# A nanobody against a Shewanella acetyltransferase

How do you hold a protein surface where greasy side chains lie right beside exposed backbone? Burying the first is favorable, but burying the second costs hydrogen bonds to water, which a binder has to replace. That is our problem on a GCN5-related N-acetyltransferase from Shewanella.

Here is the target: MANNLEKYTSATQTLCASFTLENAYISPLITADIAALKAIGMHPDIWRFARFPKETTDAFDCYLKRVLSEPNSLLFTIRCGSTHKAIGFTRLKNINLAEKRAEIGTWLTGEYQGKKLNRYIKQQVLKVGFNILQLDEIYCYVTENNQPSIKSLLAFGFQIDANKQRLSPTQKGLLEIPQHYIFITAAQFNSLNKP

And here is our starting nanobody: QVQLVESVGGLVQPGDSLRLSCAASGPIFRLYSMAWFRQVPGKEREFVSHIISDGRTKYADSVEGRFTISRDSAKRTVYLQMNTLAPEDTAAYYCAAVLNFYIISEKPEQFTSWGQGTLVTVSS

Predicted starting complex, target first:
Amino acid sequence: MANNLEKYTSATQTLCASFTLENAYISPLITADIAALKAIGMHPDIWRFARFPKETTDAFDCYLKRVLSEPNSLLFTIRCGSTHKAIGFTRLKNINLAEKRAEIGTWLTGEYQGKKLNRYIKQQVLKVGFNILQLDEIYCYVTENNQPSIKSLLAFGFQIDANKQRLSPTQKGLLEIPQHYIFITAAQFNSLNKP
Amino acid sequence: QVQLVESVGGLVQPGDSLRLSCAASGPIFRLYSMAWFRQVPGKEREFVSHIISDGRTKYADSVEGRFTISRDSAKRTVYLQMNTLAPEDTAAYYCAAVLNFYIISEKPEQFTSWGQGTLVTVSS
Repeated sequence: MANNLEKYTSATQTLCASFTLENAYISPLITADIAALKAIGMHPDIWRFARFPKETTDAFDCYLKRVLSEPNSLLFTIRCGSTHKAIGFTRLKNINLAEKRAEIGTWLTGEYQGKKLNRYIKQQVLKVGFNILQLDEIYCYVTENNQPSIKSLLAFGFQIDANKQRLSPTQKGLLEIPQHYIFITAAQFNSLNKP
Repeated sequence: QVQLVESVGGLVQPGDSLRLSCAASGPIFRLYSMAWFRQVPGKEREFVSHIISDGRTKYADSVEGRFTISRDSAKRTVYLQMNTLAPEDTAAYYCAAVLNFYIISEKPEQFTSWGQGTLVTVSS
């Protein structure tokens, strides 16, 4: 694996830059996507910041199996619009049809594209939640030290509910850090979706 | 939640065939992955077969080659065609569903919606 012939290079960087956000899309995750998503998630050179220790090389595989088995969870493959290759996945999880709520989660390989990729993918996932599932609210929890994600969500049109903050572990369960409850309603989304 | 209703089962002879159907209510049927389980009194529910949203199927070893799962999205129905029935197939059969495009577990805990069950008896 260290001698993988398809390492990221200058040509790969040019190809990644051609992943324009306007043509990236989501589709239901299918069996054929699993091998590609594992390969992407386990690639040692993606973003130079993403490493998987040798004893956890199967960590992404275990994570993906767990996520695939979760009830009330819809997984979508994120594809490059020009090549149709899988470049990540996203999901609605904790879908509660009685309360008309769900949690949004996104995993892209490395740090593909900036806020524009994230914006178009969010729009497509929110359309599934609000238009197909008929939800009233879609939310996520973001640790308060993740200011880039918080700013991106606020700029998209999400808002913080300070009354729903929670604590979560940040490392091996020794410390807990506040997580903001950040949400958007169907009404708010529909207002943003008017051209 | 999706509501599931199985067809009436029956009493059959060894070697006979029987087709079960499971009607699902709700507008998002195609988003669900579907399964059949069965239960003999005093035992845990056991996996029989599943069909995920992309159409791939899986069968328990004890029924593979004899049973076929299928779905008709227009009728919001999943079927279990049971051929070459044997006394060992006598059980209550349950239709199950989960809101997920995929299933990797054969355990009942993965499924959030269940039918009431229908009895299939294969005489000995």

Nothing here is measured: every structure and outcome is a computed prediction. Numbering runs sequentially along each chain, without an antibody scheme. A script picks the substitutions, and we compare each variant with the parent sequence, meaning the best design so far.

## The leucine patch and the neighboring loop

We begin with I28L and L99M. Binder Ile28, in CDR1, rests on target Leu133. Binder Leu99, in CDR3, lies against target Asn72, Leu74 and Ile95, and makes backbone-to-backbone hydrogen bonds with Asn72 and Ser73. In the model, the pair appears to boost binding. Both new side chains reach target Leu97. Met99 keeps the backbone bonds but gives up packing against Asn72, and binder Tyr102 loses target Ile34. Fuller coverage of the hydrophobic patch is a plausible reason, though we cannot credit either substitution alone. Both enter the parent sequence.

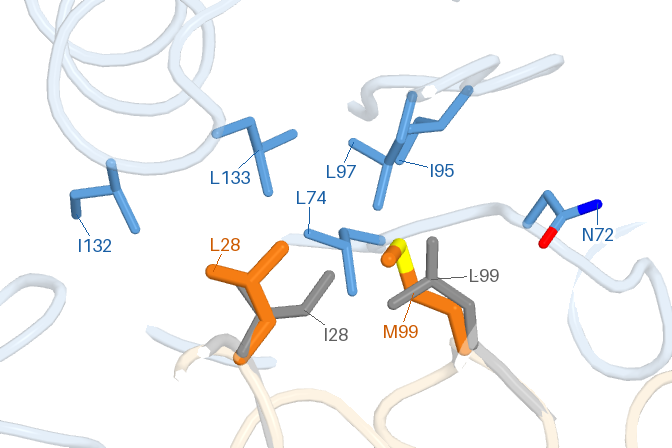
I28L and L99M near target Leu74, Ile95, Leu97 and Leu133, with the old binder overlaid on the new pose, old side chains gray, new ones orange and target residues blue. Dashes in these pictures mark polar contacts in a single prediction; the text goes by what most predictions agree on, which may be fewer bonds.

Now take N100S. Binder Asn100, in CDR3, hydrogen-bonds to the backbone of target Leu68 and Glu70. According to the prediction, this variant binds far worse than the parent sequence. The model cannot place it reliably. Serine is polar too, but probably too short to bridge those backbone groups.

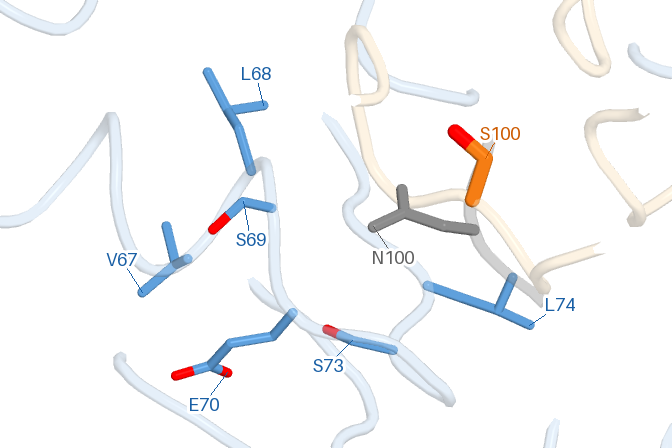
N100S overlaid on the parent pose, near target Leu68, Ser69 and Glu70.

Next come L28F and D54H. Binder Leu28 contacts target Leu97 and Leu133, while Asp54, in CDR2, only grazes target Ile30 in this parent, having lost its starting hydrogen bonds to Thr31. The variant is predicted to bind much worse. Phe28 meets the same leucines, His54 finds no lasting partner, and binder Ile104 loses target Lys65. These modest changes hardly explain so large a drop.

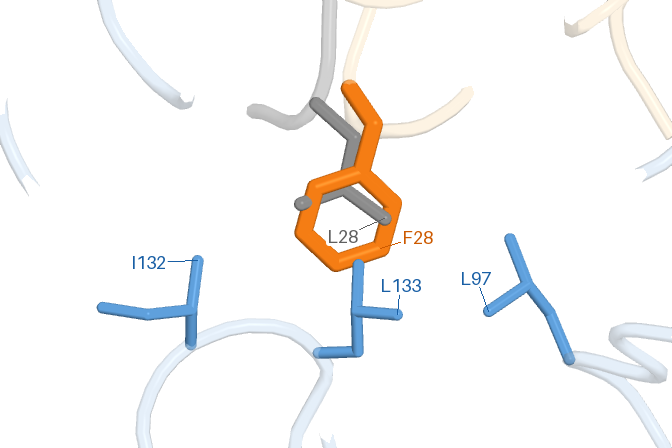
L28F beside target Leu97, Ile132 and Leu133.

Consider M99K with F101L. Binder Met99 covers target Leu74, Ile95 and Leu97, and Phe101, also in CDR3, nestles among target Pro28, Leu74, Leu75 and Phe76. With both engineered in, the target is expected to find a far looser partner. No dependable complex emerges. A charge among hydrophobic side chains and the loss of a ring could each contribute.

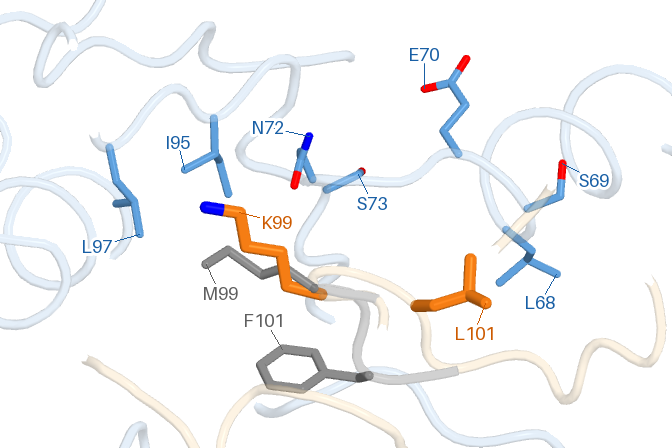
M99K and F101L overlaid on the parent pose, with target Leu68, Asn72, Ser73, Ile95 and Leu97.

L28P replaces the binder leucine that touches target Leu97 and Leu133. This form is predicted to grip the target far less tightly. Its placement is uncertain. Proline has less reach and constrains the backbone, so it may both abandon the patch and distort CDR1.

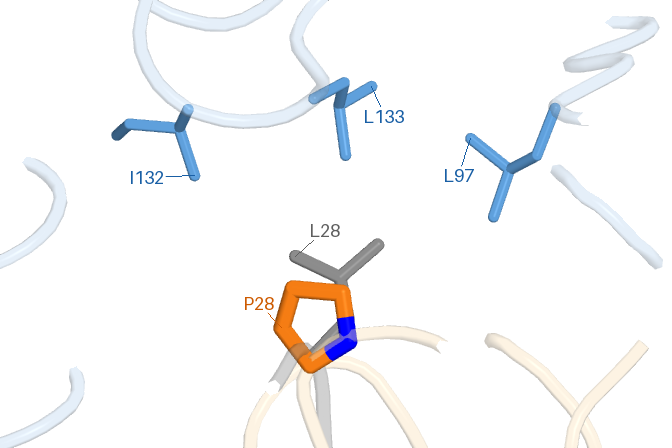
L28P overlaid on the parent pose, near target Leu97, Ile132 and Leu133.

## The strand surface under CDR3

Binder Phe101 sits on target strand residues Pro28, Leu74, Leu75 and Phe76, and F101W enlarges its ring. Relative to the parent sequence, the variant probably binds worse, says the model. Tryptophan keeps those contacts and adds a hydrogen bond to the backbone of target Leu75. But binder Ile104 loses target Lys65 and Ser69, even as binder Ile103 picks up Ser69 and Tyr102 regains target Ile34. The larger ring seems to displace the rest of the loop, at a cost the new bond does not repay.

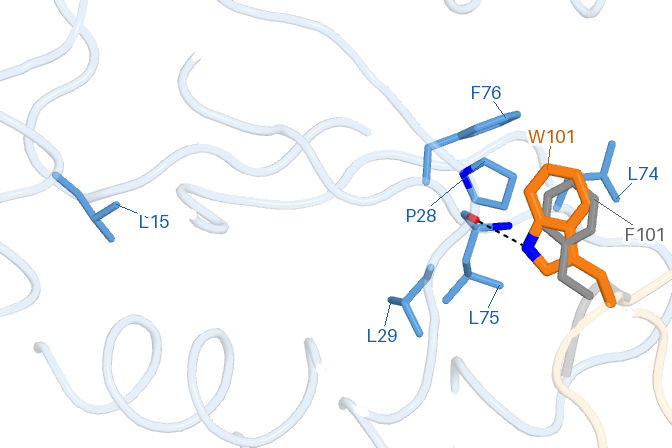
F101W among target Pro28, Leu74, Leu75 and Phe76.

F101L, now on its own, puts a smaller, branched side chain against that same surface. In the calculation, it appears to compromise binding. The binder shifts, and Leu101 touches only target Tyr8 and Leu74. Binder Tyr102 moves from target Thr31 to Leu75, Asn100 gains a bond to the target's Ser69 backbone, and Ile104 loses target Lys65 and Ser69. Leucine presumably cannot fill the ring's place. Still, the drop is smaller than with M99K alongside, suggesting that the lysine does harm of its own.

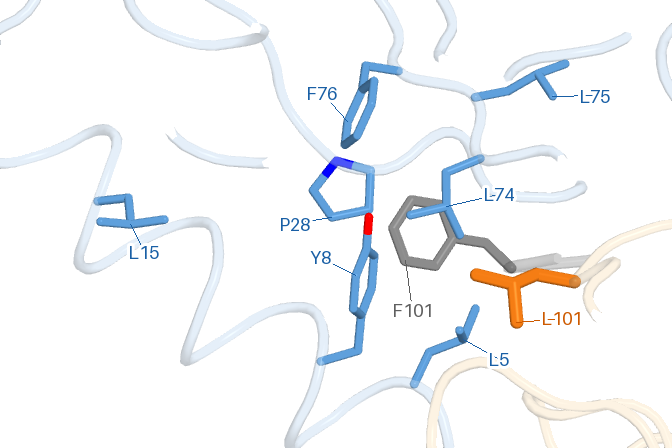
F101L with target Tyr8, Pro28, Leu74, Leu75 and Phe76.

F101D offers those hydrophobic target residues a carboxylate in place of the ring. The prediction has this variant binding far worse than the parent sequence. No trustworthy arrangement is found. Aspartate likely gives up the packing and also pays for taking a charge out of water.

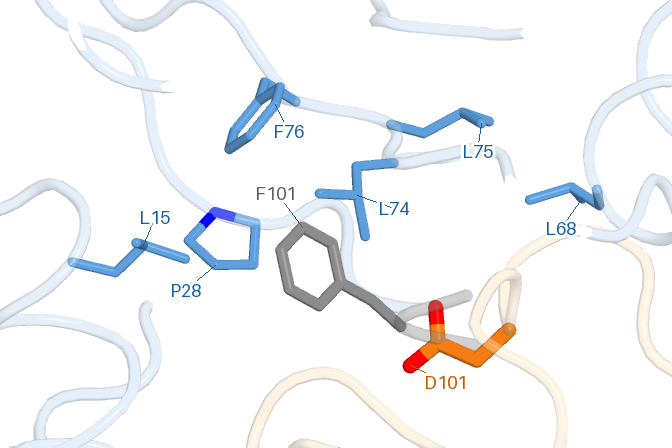
F101D overlaid on the parent pose, among target Pro28, Leu74, Leu75 and Phe76.

## The rim of the site

Now we pair L31V with I104F. Binder Leu31, in CDR1, touches target Leu74, and Ile104, in CDR3, leans on target Lys65, Leu68 and Ser69 along a helix. The variant is computed to bind worse. Both replacements keep the same partners, so the contacts do not tell us why, and subtler differences in fit may matter.

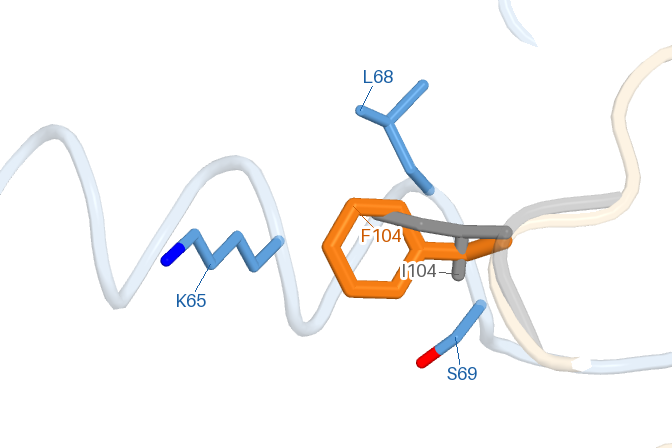
I104F against target Lys65, Leu68 and Ser69.

L28F returns, this time with S53I. Binder Leu28 lies on target Leu97 and Leu133, while Ser53, in CDR2, has no regular target partner. Build these in, and the model expects a much looser complex. Phe28 keeps both leucines, Ile53 brushes target Pro28, and binder Tyr102 regains target Ile34. Again the contacts offer no explanation. Phe28 is suspect, being common to two large drops, but it is never tested alone.

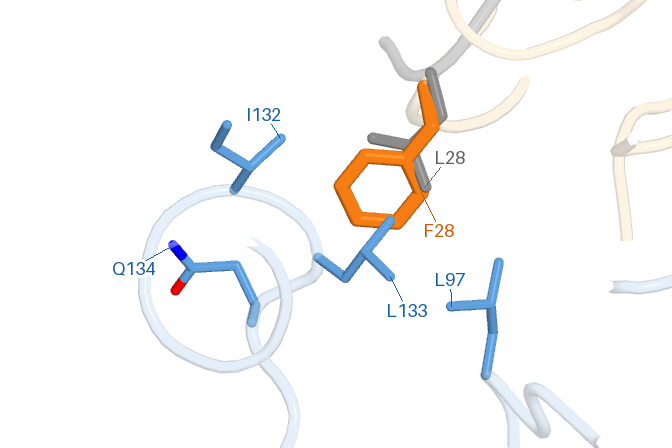
L28F near target Leu97, Ile132, Leu133 and Gln134.

S53Y and Q110H change two peripheral binder residues: Ser53, with no steady contact, and Gln110 in CDR3, which skims target Ser69 and Pro71. This form is predicted to grip far less tightly. The model settles on no clear binding mode. Perhaps the rings crowd the interface or reshape the loops, so a position that makes little contact is not necessarily free to change.

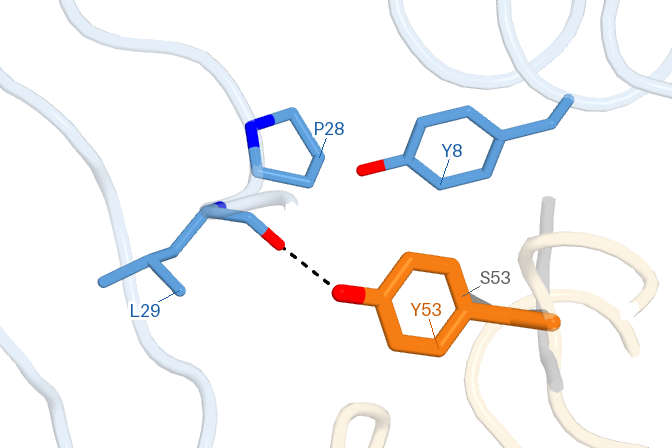
S53Y with target Tyr8, Pro28 and Leu29.

## CDR3 and its neighbors at the center

Take L31I with N100D. Binder Leu31 meets target Leu74, and Asn100 bonds to the backbone of target Leu68 and Glu70. Against the parent sequence, the modelled variant probably binds far worse. Its position is unresolved. Asparagine's amide can donate hydrogen bonds to backbone carbonyls, whereas charged aspartate cannot. That is a plausible cause, though Ile31 may share the blame.

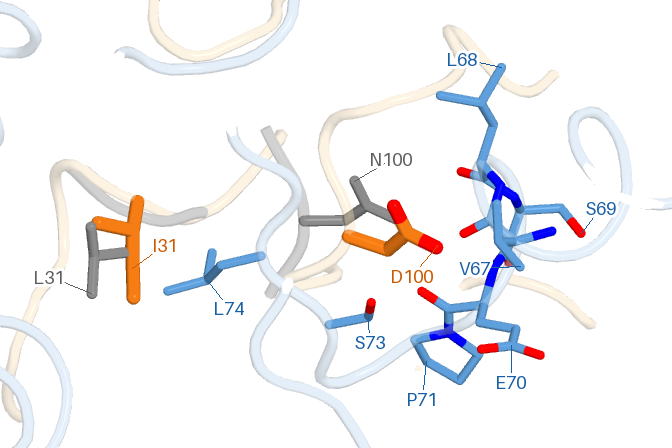
N100D and L31I overlaid on the parent pose, near target Leu68, Glu70 and Leu74.

L28S and F101M alter the binder's contacts with the target's Leu97–Leu133 patch and with the strands around Phe76, respectively. In the prediction, they appear to compromise binding severely. We get no reliable complex. Serine is small and polar, and methionine lacks a flat, rigid face, so both contacts may weaken together.

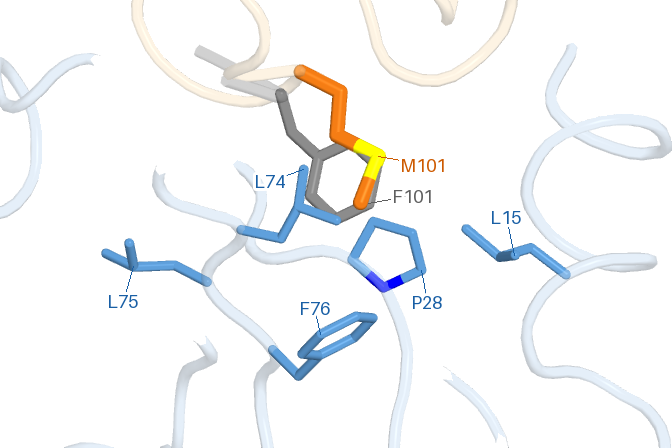
F101M overlaid on the parent pose, among target Pro28, Leu74, Leu75 and Phe76.

Next are R56K and N100F. Binder Arg56, in CDR2, lightly touches target Thr31 in this parent, while Asn100 holds the target backbone at Leu68 and Glu70. According to the model, the variant binds far worse. It cannot be positioned with confidence. Phenylalanine's side chain offers that backbone no hydrogen bonds, which fits the other results at position 100, but the effect of Lys56 is unknown.

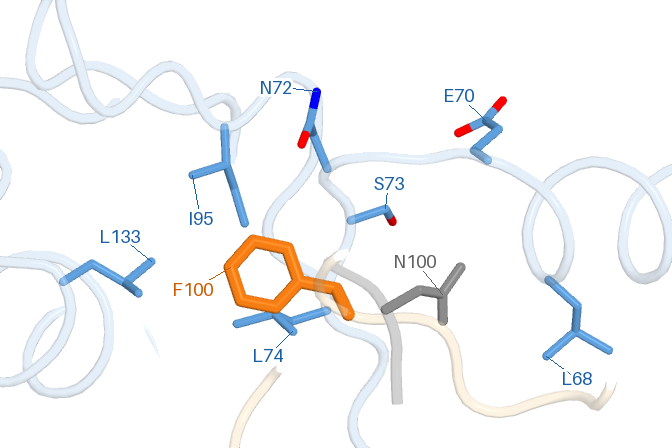
N100F overlaid on the parent pose, near target Leu68, Glu70, Ser73 and Leu74.

Y32L and F101I exchange two binder rings for branched chains. Tyr32, in CDR1, grazes target Leu97, and Phe101 covers target Pro28, Leu74, Leu75 and Phe76. This variant is expected to bind much worse. No convincing placement appears. Isoleucine may fit the strands poorly, as leucine seems to, although losing Tyr32 could matter too.

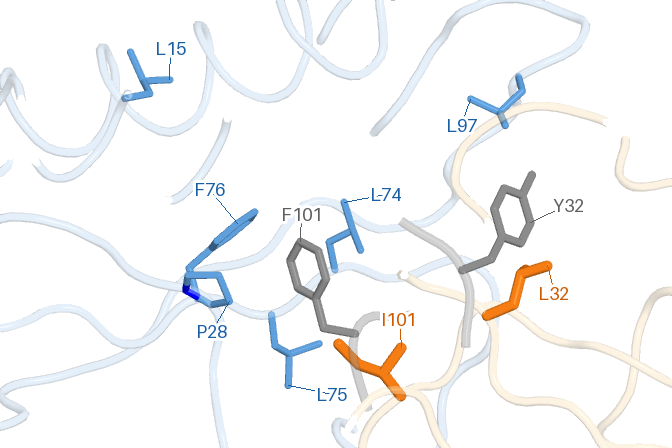
F101I and Y32L with target Pro28, Leu74, Leu75, Phe76 and Leu97.

## From the Thr31 edge to Leu74

D54E lengthens by one methylene the binder aspartate that just brushes target Ile30. With it engineered in, the target is predicted to find a tighter partner. Glu54 lies against target Ile30 and Thr31 and hydrogen-bonds to both the side chain and backbone of Thr31. Binder Tyr102 also regains target Ile34. The extra reach apparently restores the bonds that aspartate made in the starting design, with no change of charge. D54E joins the parent sequence.

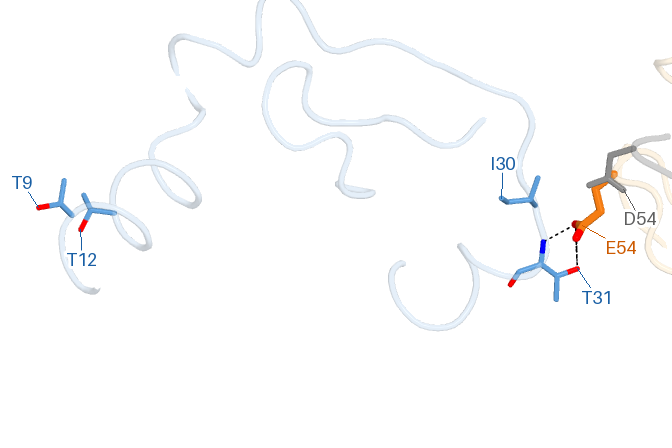
D54E beside target Ile30 and Thr31.

Now L31F with F101M, at two binder positions that both touch target Leu74, with Phe101 also covering Pro28, Leu75 and Phe76. This form is computed to grip far less tightly than the updated parent. Phe31 extends to target Ile132 and Leu133, but Met101 loses Phe76 and only skims the rest. Binder Asn100, Tyr102 and Ile103 gain contacts with target Ser73, the Leu29 backbone and Ser69, respectively. Meanwhile Glu54 stops packing against target Ile30 and Thr31, and Arg56 against Thr31. The gains seem unable to offset a loosened center and edge, though we cannot separate the two substitutions.

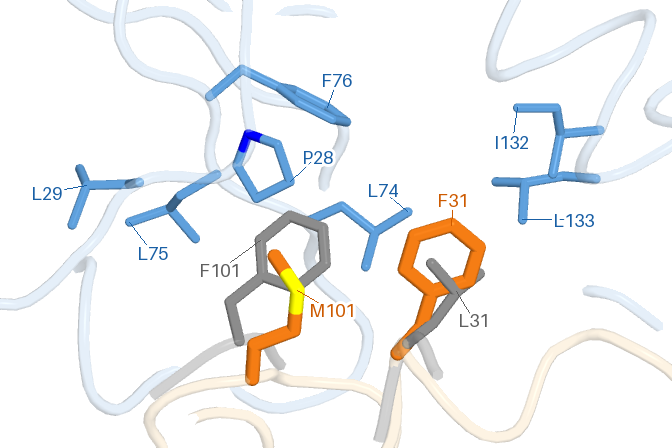
F101M and L31F with target Pro28, Leu74, Leu75, Phe76, Ile132 and Leu133.

## What this target wants

The best design carries I28L, D54E and L99M. It has a confidently modelled interface and is predicted to bind far better than the starting nanobody.

Its sequence is: QVQLVESVGGLVQPGDSLRLSCAASGPLFRLYSMAWFRQVPGKEREFVSHIISEGRTKYADSVEGRFTISRDSAKRTVYLQMNTLAPEDTAAYYCAAVMNFYIISEKPEQFTSWGQGTLVTVSS

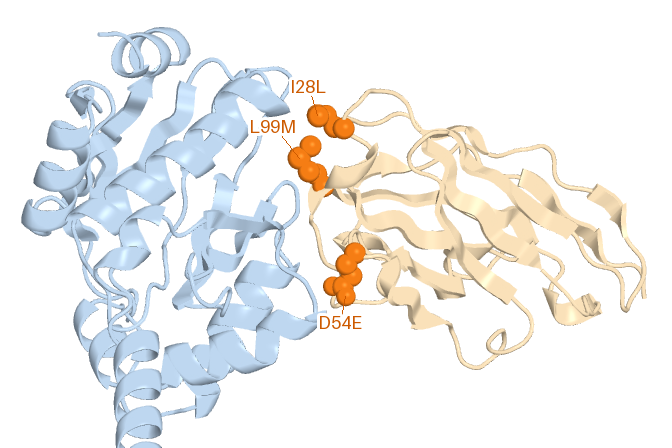
The final complex, with the target pale blue, the binder pale orange and side chains that differ from the start as orange spheres.

The predictions favor a CDR3 that answers both kinds of chemistry. Binder Phe101 covers target Pro28, Leu74, Leu75 and Phe76, and no larger, smaller or charged replacement tried matches it. Binder Asn100 supplies an amide of suitable length to the backbone of target Leu68 and Glu70, while the main chain at binder position 99 pairs with target Asn72 and Ser73.

Around that center, they favor nonpolar side chains of moderate size: binder Met99 and Leu28 on the target patch of Ile95, Leu97 and Leu133, binder Leu31 on target Leu74, and binder Ile104 along the target helix, with Tyr102 spanning target Thr31, Ile34 and Leu68. At the edge, they favor Glu54, long enough to hydrogen-bond to target Thr31 alongside binder Arg56.

They argue against charge on the hydrophobic surfaces, proline at binder position 28 and, on evidence from paired substitutions only, added bulk at positions 28 and 53. Above all, they give no reason to chase a new contact if it unseats the ones already there.